The target is a YopX protein domain-containing protein from Schleiferiaceae.

Target sequence: MFGEKRYRLRIDDKIVGYKRVMSESYEFYSRNGLWWSGHQLYYKQIDEYSGLKDRNNQHLYELDIVEYRIDTGIERKGVILWNTKDKCFCIKDLEDTGYLPICVDDVYLFSSKDLKFHSYLFINPEIMERLGIKDE

Starting binder sequence: DVFEEVIRRLRTQKLSGRKRRRLRALARWVVKKSGMSEEAEDDPEKVARYLEEKGQKHLLELFLAILKKD

Folding the sequences together gives this model.
């Protein structure tokens, strides 16, 4: 079976729902993530699911700010971004210059226990500006 | 020193199949970005040295974390 793809749907800083794509002919939409139907939702932006859930079993999407743990030490904060050059999701640390790949060639370098949802980048415009990230 | 600990572990630690796959995946990602030959994907010590020379401490920390995990 073709793998499921998941998206979060927005109008600017407001989440209006979610989209699941099973195949080209099977798309489902939900306003609350609980009740799914074939009725399309209006949206302006779409955030792709990163392939990982956090330690609370929450799906983590593009533009999520997460607390992440590389080791048993200090938790850091980063934003999940699609890296177009490397064609992978990465975590961009909020205070450092580096990117960390989440998954390379279907090998995940982080597990759900290493991650915790913190916030959304699209409701933190000062962080977005500081990182030079454009929400299109 | 993160780099020295990475090198020490690469030289002394027996690696599970999972650790080897993760290290190779990360090494391959670095090699693709670096211009090193593709053969460097199988030489994590060379990749770690490259990361140190380029000041990529965050990636060295990820290397170390992979080596520490069970």
């Amino acid at each position: 079976m073709f793998g499921e793809k998941r998206y979060r749907l927005r109008i600017d800083d407001k989440i209006v729902g979610y989209k699941r794509v099973m195949s080209e002919s099977y798309e489902f939409y939900s306003r609350n993530g609980l009740w799914w139907s074939g009725h399309q939702l209006y949206y302006k932006q779409i955030d792709e699911y990163s392939g990982l859930k956090d330690r609370n079993n929450q799906h983590l999407y593009e533009l999520d700010i997460v607390e992440y743990r590389i080791d048993t030490g200090i938790e850091r904060k980063g934003v999940i971004l699609w890296n177009t050059k490397d064609k992978c999701f990465c975590i961009k640390d909020l205070e450092d210059t580096g990117y960390l790949p989440i998954c390379v060639d279907d090998v995940y370098l982080f597990s759900s226990k290493d991650l915790k949802f913190h916030s959304y980048l699209f409701i933190n415009p000062e962080i977005m500006e500081r990182l030079g990230i454009k929400d299109e | 020193d993160v780099f020295e600990e990475v090198i020490r572990r690469l030289r002394t630690q027996k690696l599970s199949g999972r650790k080897r796959r993760r290290l190779r995946a990360l090494a391959r990602w670095v090699v693709k970005k670096s211009g090193m030959s593709e053969e460097a994907e199988d030489d994590p010590e060379k990749v770690a040295r490259y990361l140190e020379e380029k000041g990529q401490k965050h990636l060295l920390e990820l290397f170390l974390a992979i080596l520490k995990k069970d």

Every structure and outcome here is a computed prediction, and none comes from an assay.

Q: What does V2T/K68R do to the starting binder? Its Val2, in the first helix, has no steady target contact, and its Lys68, in a loop, forms a salt bridge with target Asp71.

A: The pair is predicted to be neutral. Thr2 also stays off the interface, and Arg68 keeps the bridge, as a like-for-like charge might. The starting design remains the parent sequence, which changes only when a step improves on it.

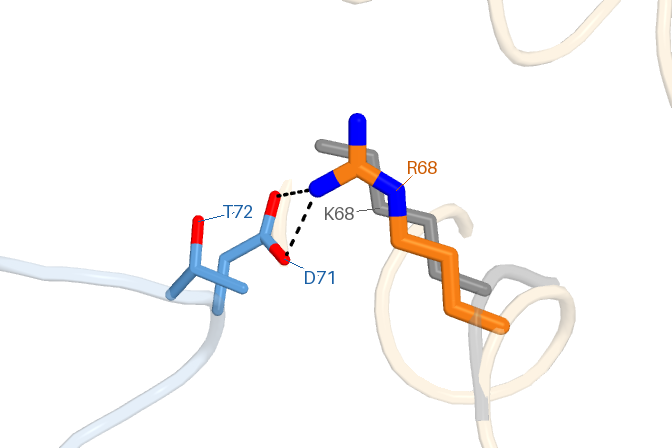
K68R near target Asp71 and Thr72, with the old side chain gray, the new one orange and target residues blue. These views use one predicted model apiece and draw its polar contacts as dashes; the text goes by what most predictions agree on, which may be fewer bonds.

Q: The binder's His58, in the fifth helix, rests on target Gly98 and Leu100 and hydrogen-bonds to the backbone of Tyr99. What comes of H58W?

A: Predicted affinity holds level. Tryptophan loses the hydrogen bond but spreads farther, reaching target Tyr68, Ile70, Arg76, Asp93 and Asp96. Touching more surface is apparently not enough.

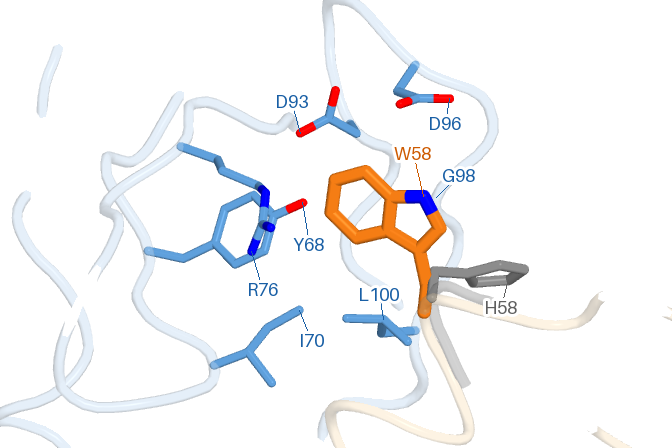
H58W among target Tyr68, Ile70, Arg76, Asp96 and Leu100.

Q: One turn along, the binder's Leu62 lies against target Leu100. How does L62E fare?

A: Predicted affinity falls sharply, and the model cannot place the binder with confidence. The likely cause is the cost of stripping water from a carboxylate to set it against a hydrocarbon surface.

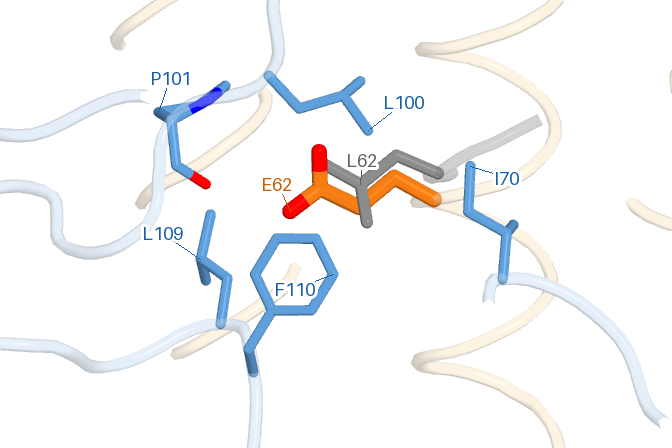
L62E near target Ile70, Leu100, Pro101 and Phe110.

Q: And L62V, at that same contact with target Leu100?

A: This too is predicted to be very harmful. Valine still touches Leu100, while the binder's Arg22 loses its packing against target Leu109. Being nonpolar seems insufficient: valine is shorter than leucine, and its branching near the backbone suits a helix less well.

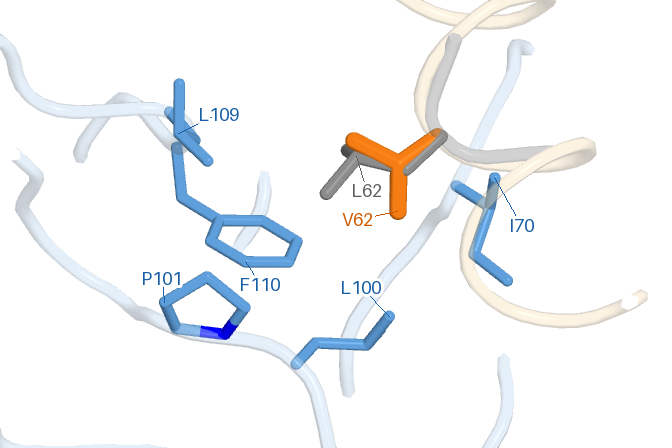
L62V near target Ile70, Leu100, Pro101 and Phe110.

Q: What happens with K68R alone, where the binder's lysine pairs with target Asp71?

A: The swap is predicted to be harmless, with no gain either. This time the arginine only grazes Asp71, which suggests that the bridge contributes little.

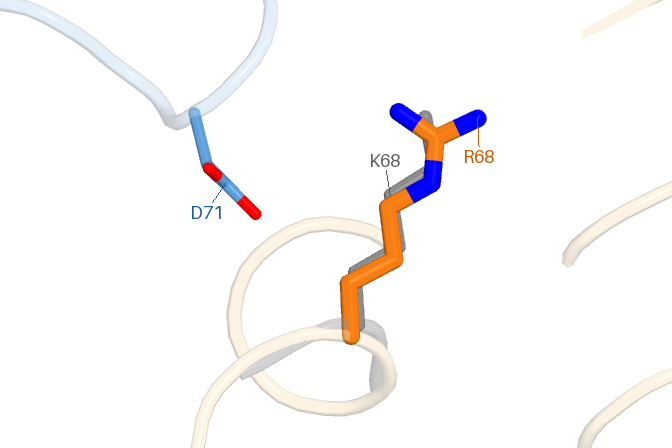
K68R beside target Asp71.

Q: In the second helix, the binder's Leu26 leans on target Leu109. What does L26K do?

A: Predicted affinity decreases steeply, and no reliable bound arrangement emerges. Lysine probably brings a charge into a nonpolar patch that has nothing to offset it.

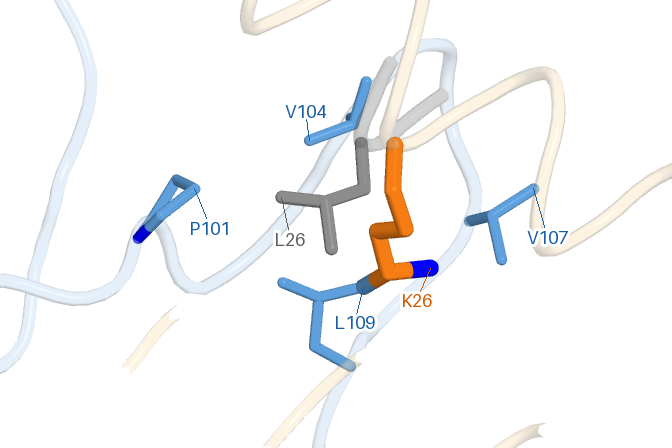
L26K near target Pro101, Val104, Val107 and Leu109.

Q: Farther along that helix, the binder's Lys32 just brushes target Asp105. What is the effect of K32R?

A: Predicted affinity rises. Arg32 forms a salt bridge with Asp105, plausibly because its longer reach and broad guanidinium group meet the carboxylate more easily. This design becomes the parent sequence.

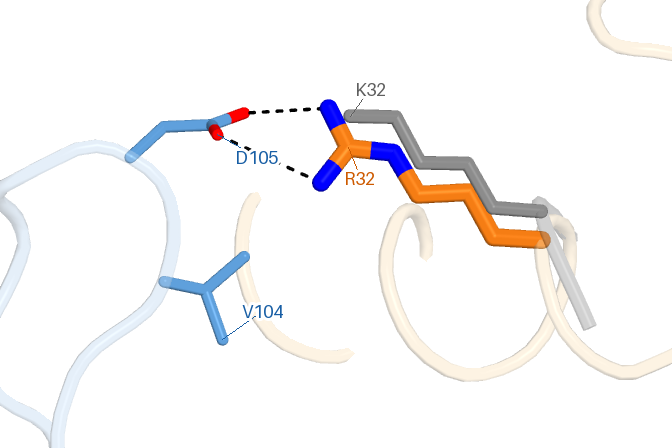
K32R beside target Val104 and Asp105.

Q: With the binder's Arg32 now paired to target Asp105, what follows from R32M?

A: The variant scores below the parent sequence. Methionine is long but uncharged, and finds no lasting contact. Taken together, lysine, arginine and methionine suggest that this position needs a positive charge that actually reaches Asp105.

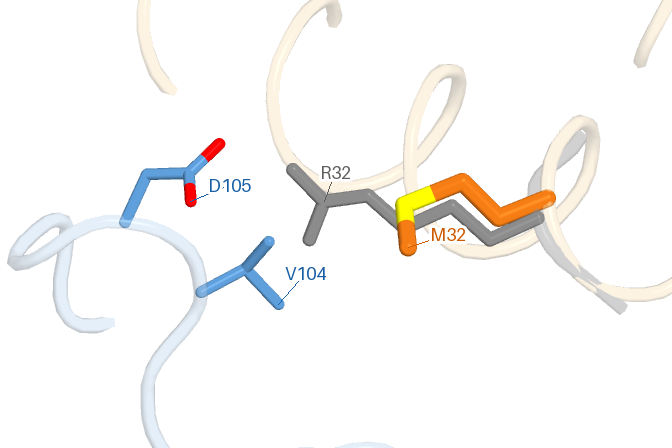
R32M beside target Val104 and Asp105.

Q: The binder's Glu61, in the fifth helix, touches target Ile70 and forms a salt bridge with Arg76. What about E61A?

A: The step is predicted to be neutral. Alanine keeps the Ile70 contact and gives up the bridge. That ion pair may barely repay the cost of displacing water from its charges.

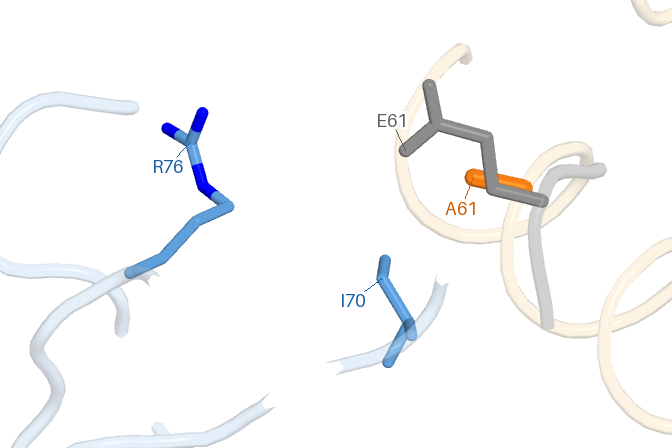
E61A beside target Ile70 and Arg76.

Q: In the current model, the binder's His58 hydrogen-bonds to target Arg76 and Asp96 and touches Leu100. How does H58Q compare?

A: It scores level with the parent sequence. Glutamine hydrogen-bonds to target Asp93 instead and lies against Ile70, Asp96 and Leu100, while the binder's Leu62 slips off Leu100. One polar arrangement seems to stand in for another.

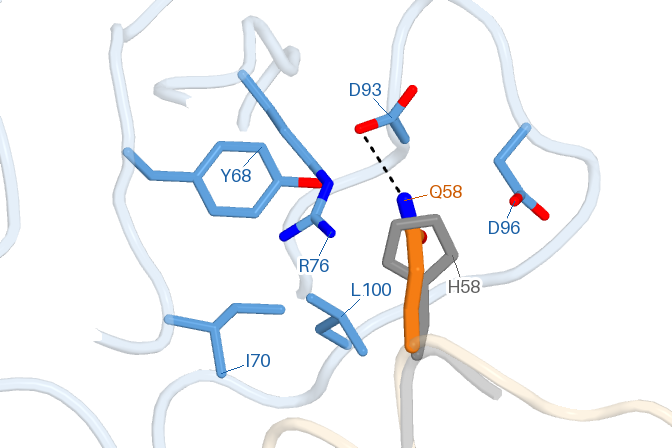
H58Q among target Ile70, Arg76, Asp93, Asp96 and Leu100.

Q: The binder's Lys33, in the second helix, lies against target Asp86 in a salt bridge. Where does K33I lead?

A: Predicted affinity is about unchanged. Isoleucine makes no steady contact, and the binder's Trp29 loses a hydrogen bond to Asp86, though its Arg22 gains one to the backbone of target Leu109. The Asp86 bridge looks dispensable.

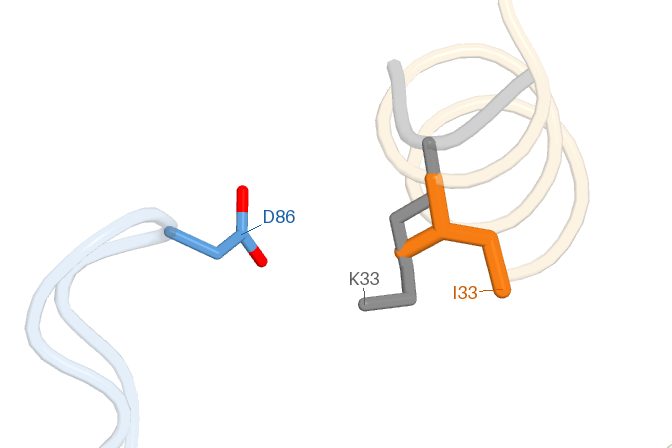
K33I beside target Asp86.

Q: The binder's Ala25, also in the second helix, sits against target Val104 and Val107. What does A25L bring?

A: It is predicted to be strongly deleterious. Leucine touches both valines and Asp105, but the binder's Arg32 loses its bridge to Asp105 and its Leu62 leaves target Leu100. The extra bulk probably wedges the helix out of position, disturbing contacts some distance away.

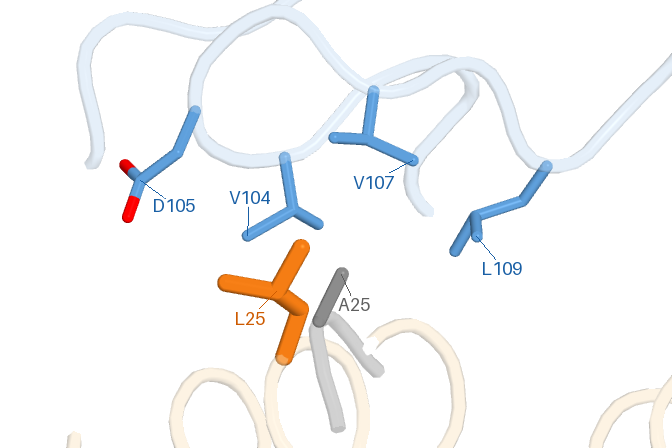
A25L near target Val104, Asp105, Val107 and Leu109.

Q: The binder's Glu61 and Ala65 both touch target Ile70, and Glu61 also pairs with Arg76. What is the result of E61R/A65M?

A: The pair is predicted to be beneficial, and the design becomes the parent sequence. Arg61 stays on Ile70 and bridges to target Asp96, despite the like charge of Arg76 nearby. Met65 extends from Ile70 to target Phe110. The new ion pair, the added nonpolar packing or both could be responsible, since neither swap is tested alone.

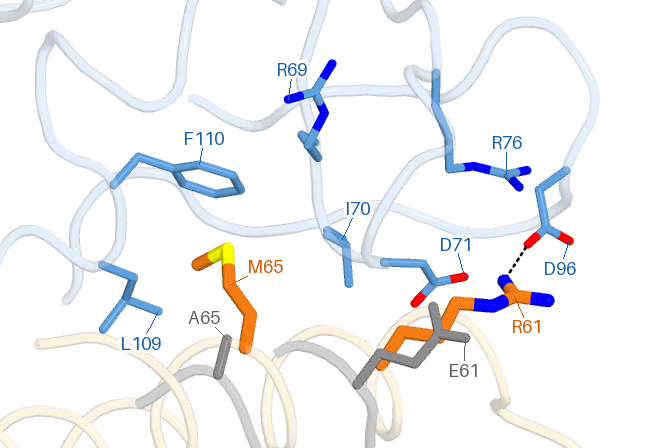
E61R/A65M among target Ile70, Arg76, Asp96 and Phe110.

Q: In the second helix, the binder's Trp29 covers target Asp86, Pro101 and Val104. How does W29F turn out?

A: Predicted affinity neither rises nor falls appreciably. Phenylalanine meets the same residues, so a smaller aromatic ring seems adequate. The parent sequence keeps its tryptophan.

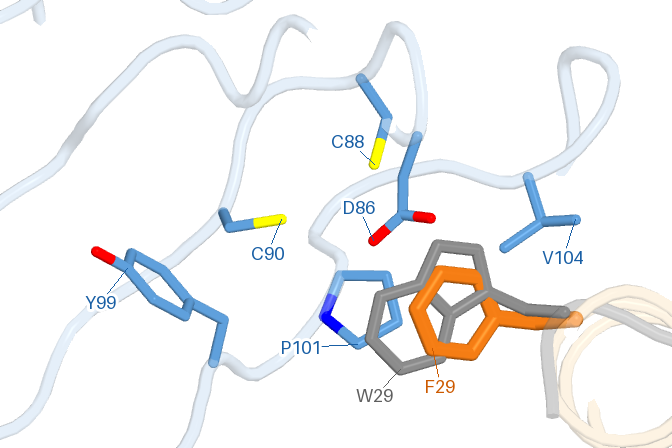
W29F near target Asp86, Pro101 and Val104.

Q: The binder's Leu26 rests on target Leu109, and its His58 now lies along target Gly98, Tyr99 and Leu100. What does L26M/H58Q do?

A: Predicted affinity decreases. Met26 still touches Leu109, but Gln58 trades the histidine's contacts for a hydrogen bond to target Tyr68, and the binder's Arg61 loses its bridge to target Asp96. H58Q was neutral earlier, but that was before Arg61 and Met65 arrived, so either swap could be at fault.

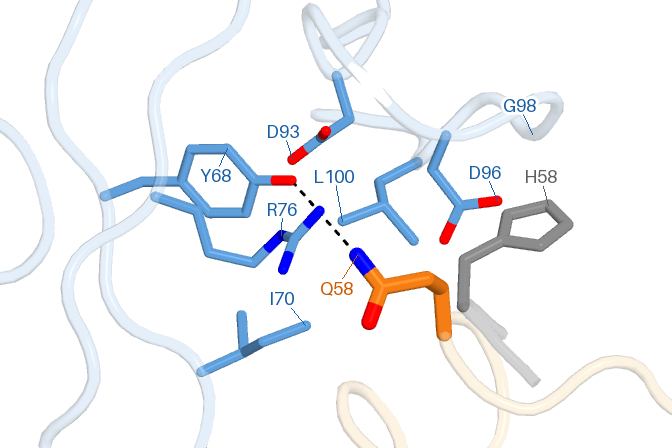
H58Q, from L26M/H58Q, near target Tyr68, Asp96, Gly98 and Leu100.

Q: The binder's Arg22, in the second helix, touches target Leu109 and hydrogen-bonds to the backbone of Tyr108. What comes of R22K?

A: The swap is predicted to be helpful and joins the parent sequence. Lysine stays on Leu109 and hydrogen-bonds to target Ser111 instead. Elsewhere, the binder's Arg9 pairs with target Asp71 and its Leu62 reaches target Pro101, while its Lys69 lets go of target Asp114. The slimmer side chain may let the binder settle better, though the contacts single out no cause.

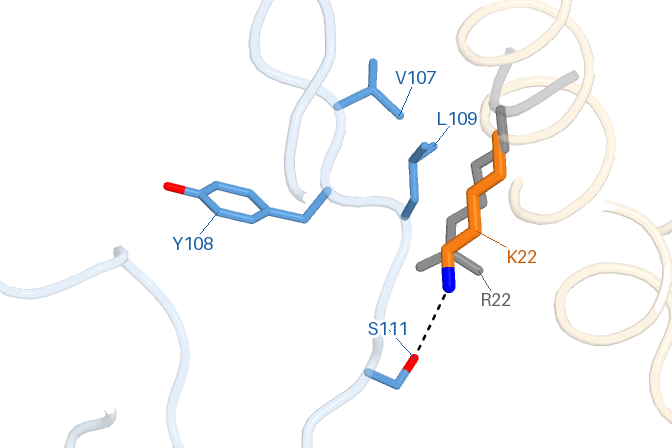
R22K near target Tyr108, Leu109 and Ser111.

Q: With the binder's His58 still along target Gly98, Tyr99 and Leu100, what happens on making H58R?

A: The design scores far below the parent sequence. Arg58 bridges to target Asp96 and hydrogen-bonds to the backbone of Thr97, but it leaves Leu100 and comes close to Arg76. The binder's Arg9 and Lys22 also lose their new polar contacts. Since uncharged replacements were tolerated alone on earlier parents, a likely problem is crowding of positive charge near target Arg76 and binder Arg61.

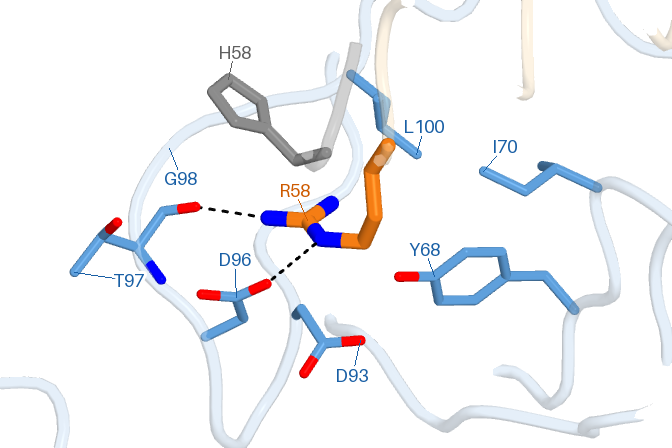
H58R near target Ile70, Asp96, Thr97 and Leu100.

Q: The binder's Arg28, in the second helix, forms a salt bridge with target Asp105. How does R28W fare?

A: It is predicted to be neutral. Tryptophan hydrogen-bonds to Asp105 instead. The binder's Arg32 already supplies a countercharge, which may make the charge at 28 expendable.

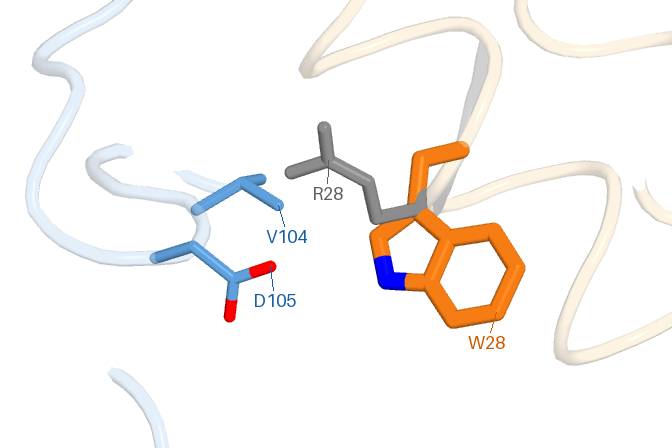
R28W beside target Val104 and Asp105.

Q: The binder's His58 lies along target Gly98 to Leu100, while its Arg61 touches target Ile70 and Arg76 and pairs with Asp96. What does H58Q/R61S do?

A: Predicted affinity falls a long way. Gln58 hydrogen-bonds to target Tyr68 and touches Ile70 and Asp96, while Ser61 keeps only Ile70. The binder's Leu62 leaves target Leu100, and its Arg9 and Lys22 lose their polar partners. Losing the Asp96 bridge may matter, as it also vanished with L26M/H58Q, but the two swaps cannot be separated.

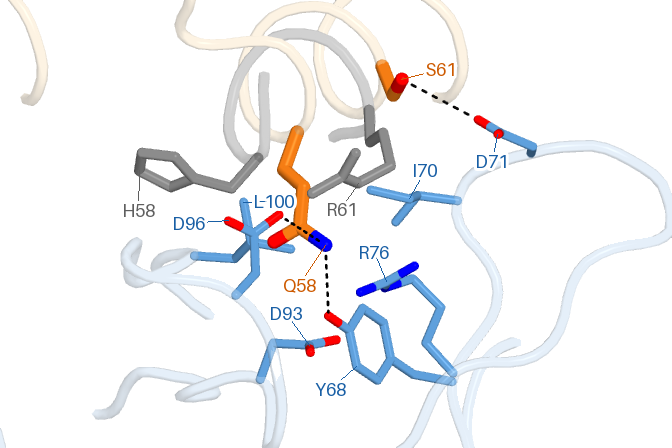
H58Q/R61S among target Tyr68, Ile70, Arg76, Asp96 and Leu100.

The best design carries R22K/K32R/E61R/A65M. It scores far above the starting binder, and its predicted interface is confident.

Final binder sequence: DVFEEVIRRLRTQKLSGRKRRKLRALARWVVRKSGMSEEAEDDPEKVARYLEEKGQKHLLRLFLMILKKD

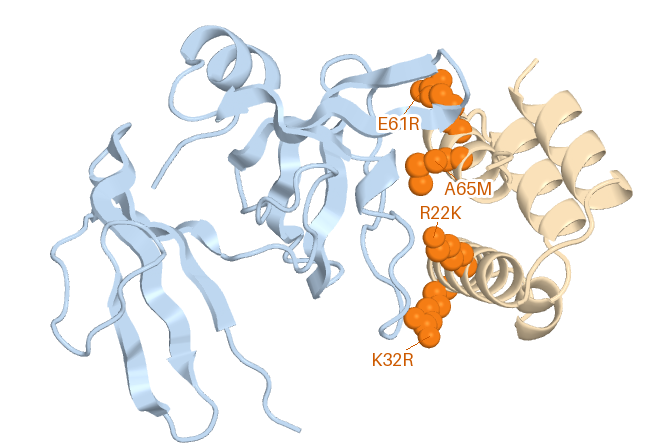
The final complex, with the target pale blue, the binder pale orange and side chains that differ from the start as orange spheres.

Against this target, the predictions favor a nonpolar center supplied by the binder's second and fifth helices. That means leucine at 26 against target Leu109, leucine at 62 against target Leu100, Pro101 and Phe110, and a small alanine at 25 against target Val104 and Val107. Either tryptophan or phenylalanine serves at 29, over target Pro101 and Val104.

Around that center, they favor arginine at 32 for target Asp105 and lysine at 22 beside target Leu109 and Ser111. Arginine at 61, reaching target Asp96, and methionine at 65, on target Ile70 and Phe110, are supported as a pair. Histidine is the safest choice at 58, while the charges at 28 and 33 and the choice of lysine or arginine at 68 appear to matter little.

The predictions disfavor lysine at 26, glutamate or valine at 62, added bulk at 25, loss of the charge at 32, and arginine at 58 alongside the binder's Arg61. Extra contacts alone do not ensure higher predicted affinity, and a new one counts for little if it unseats the rest of the interface.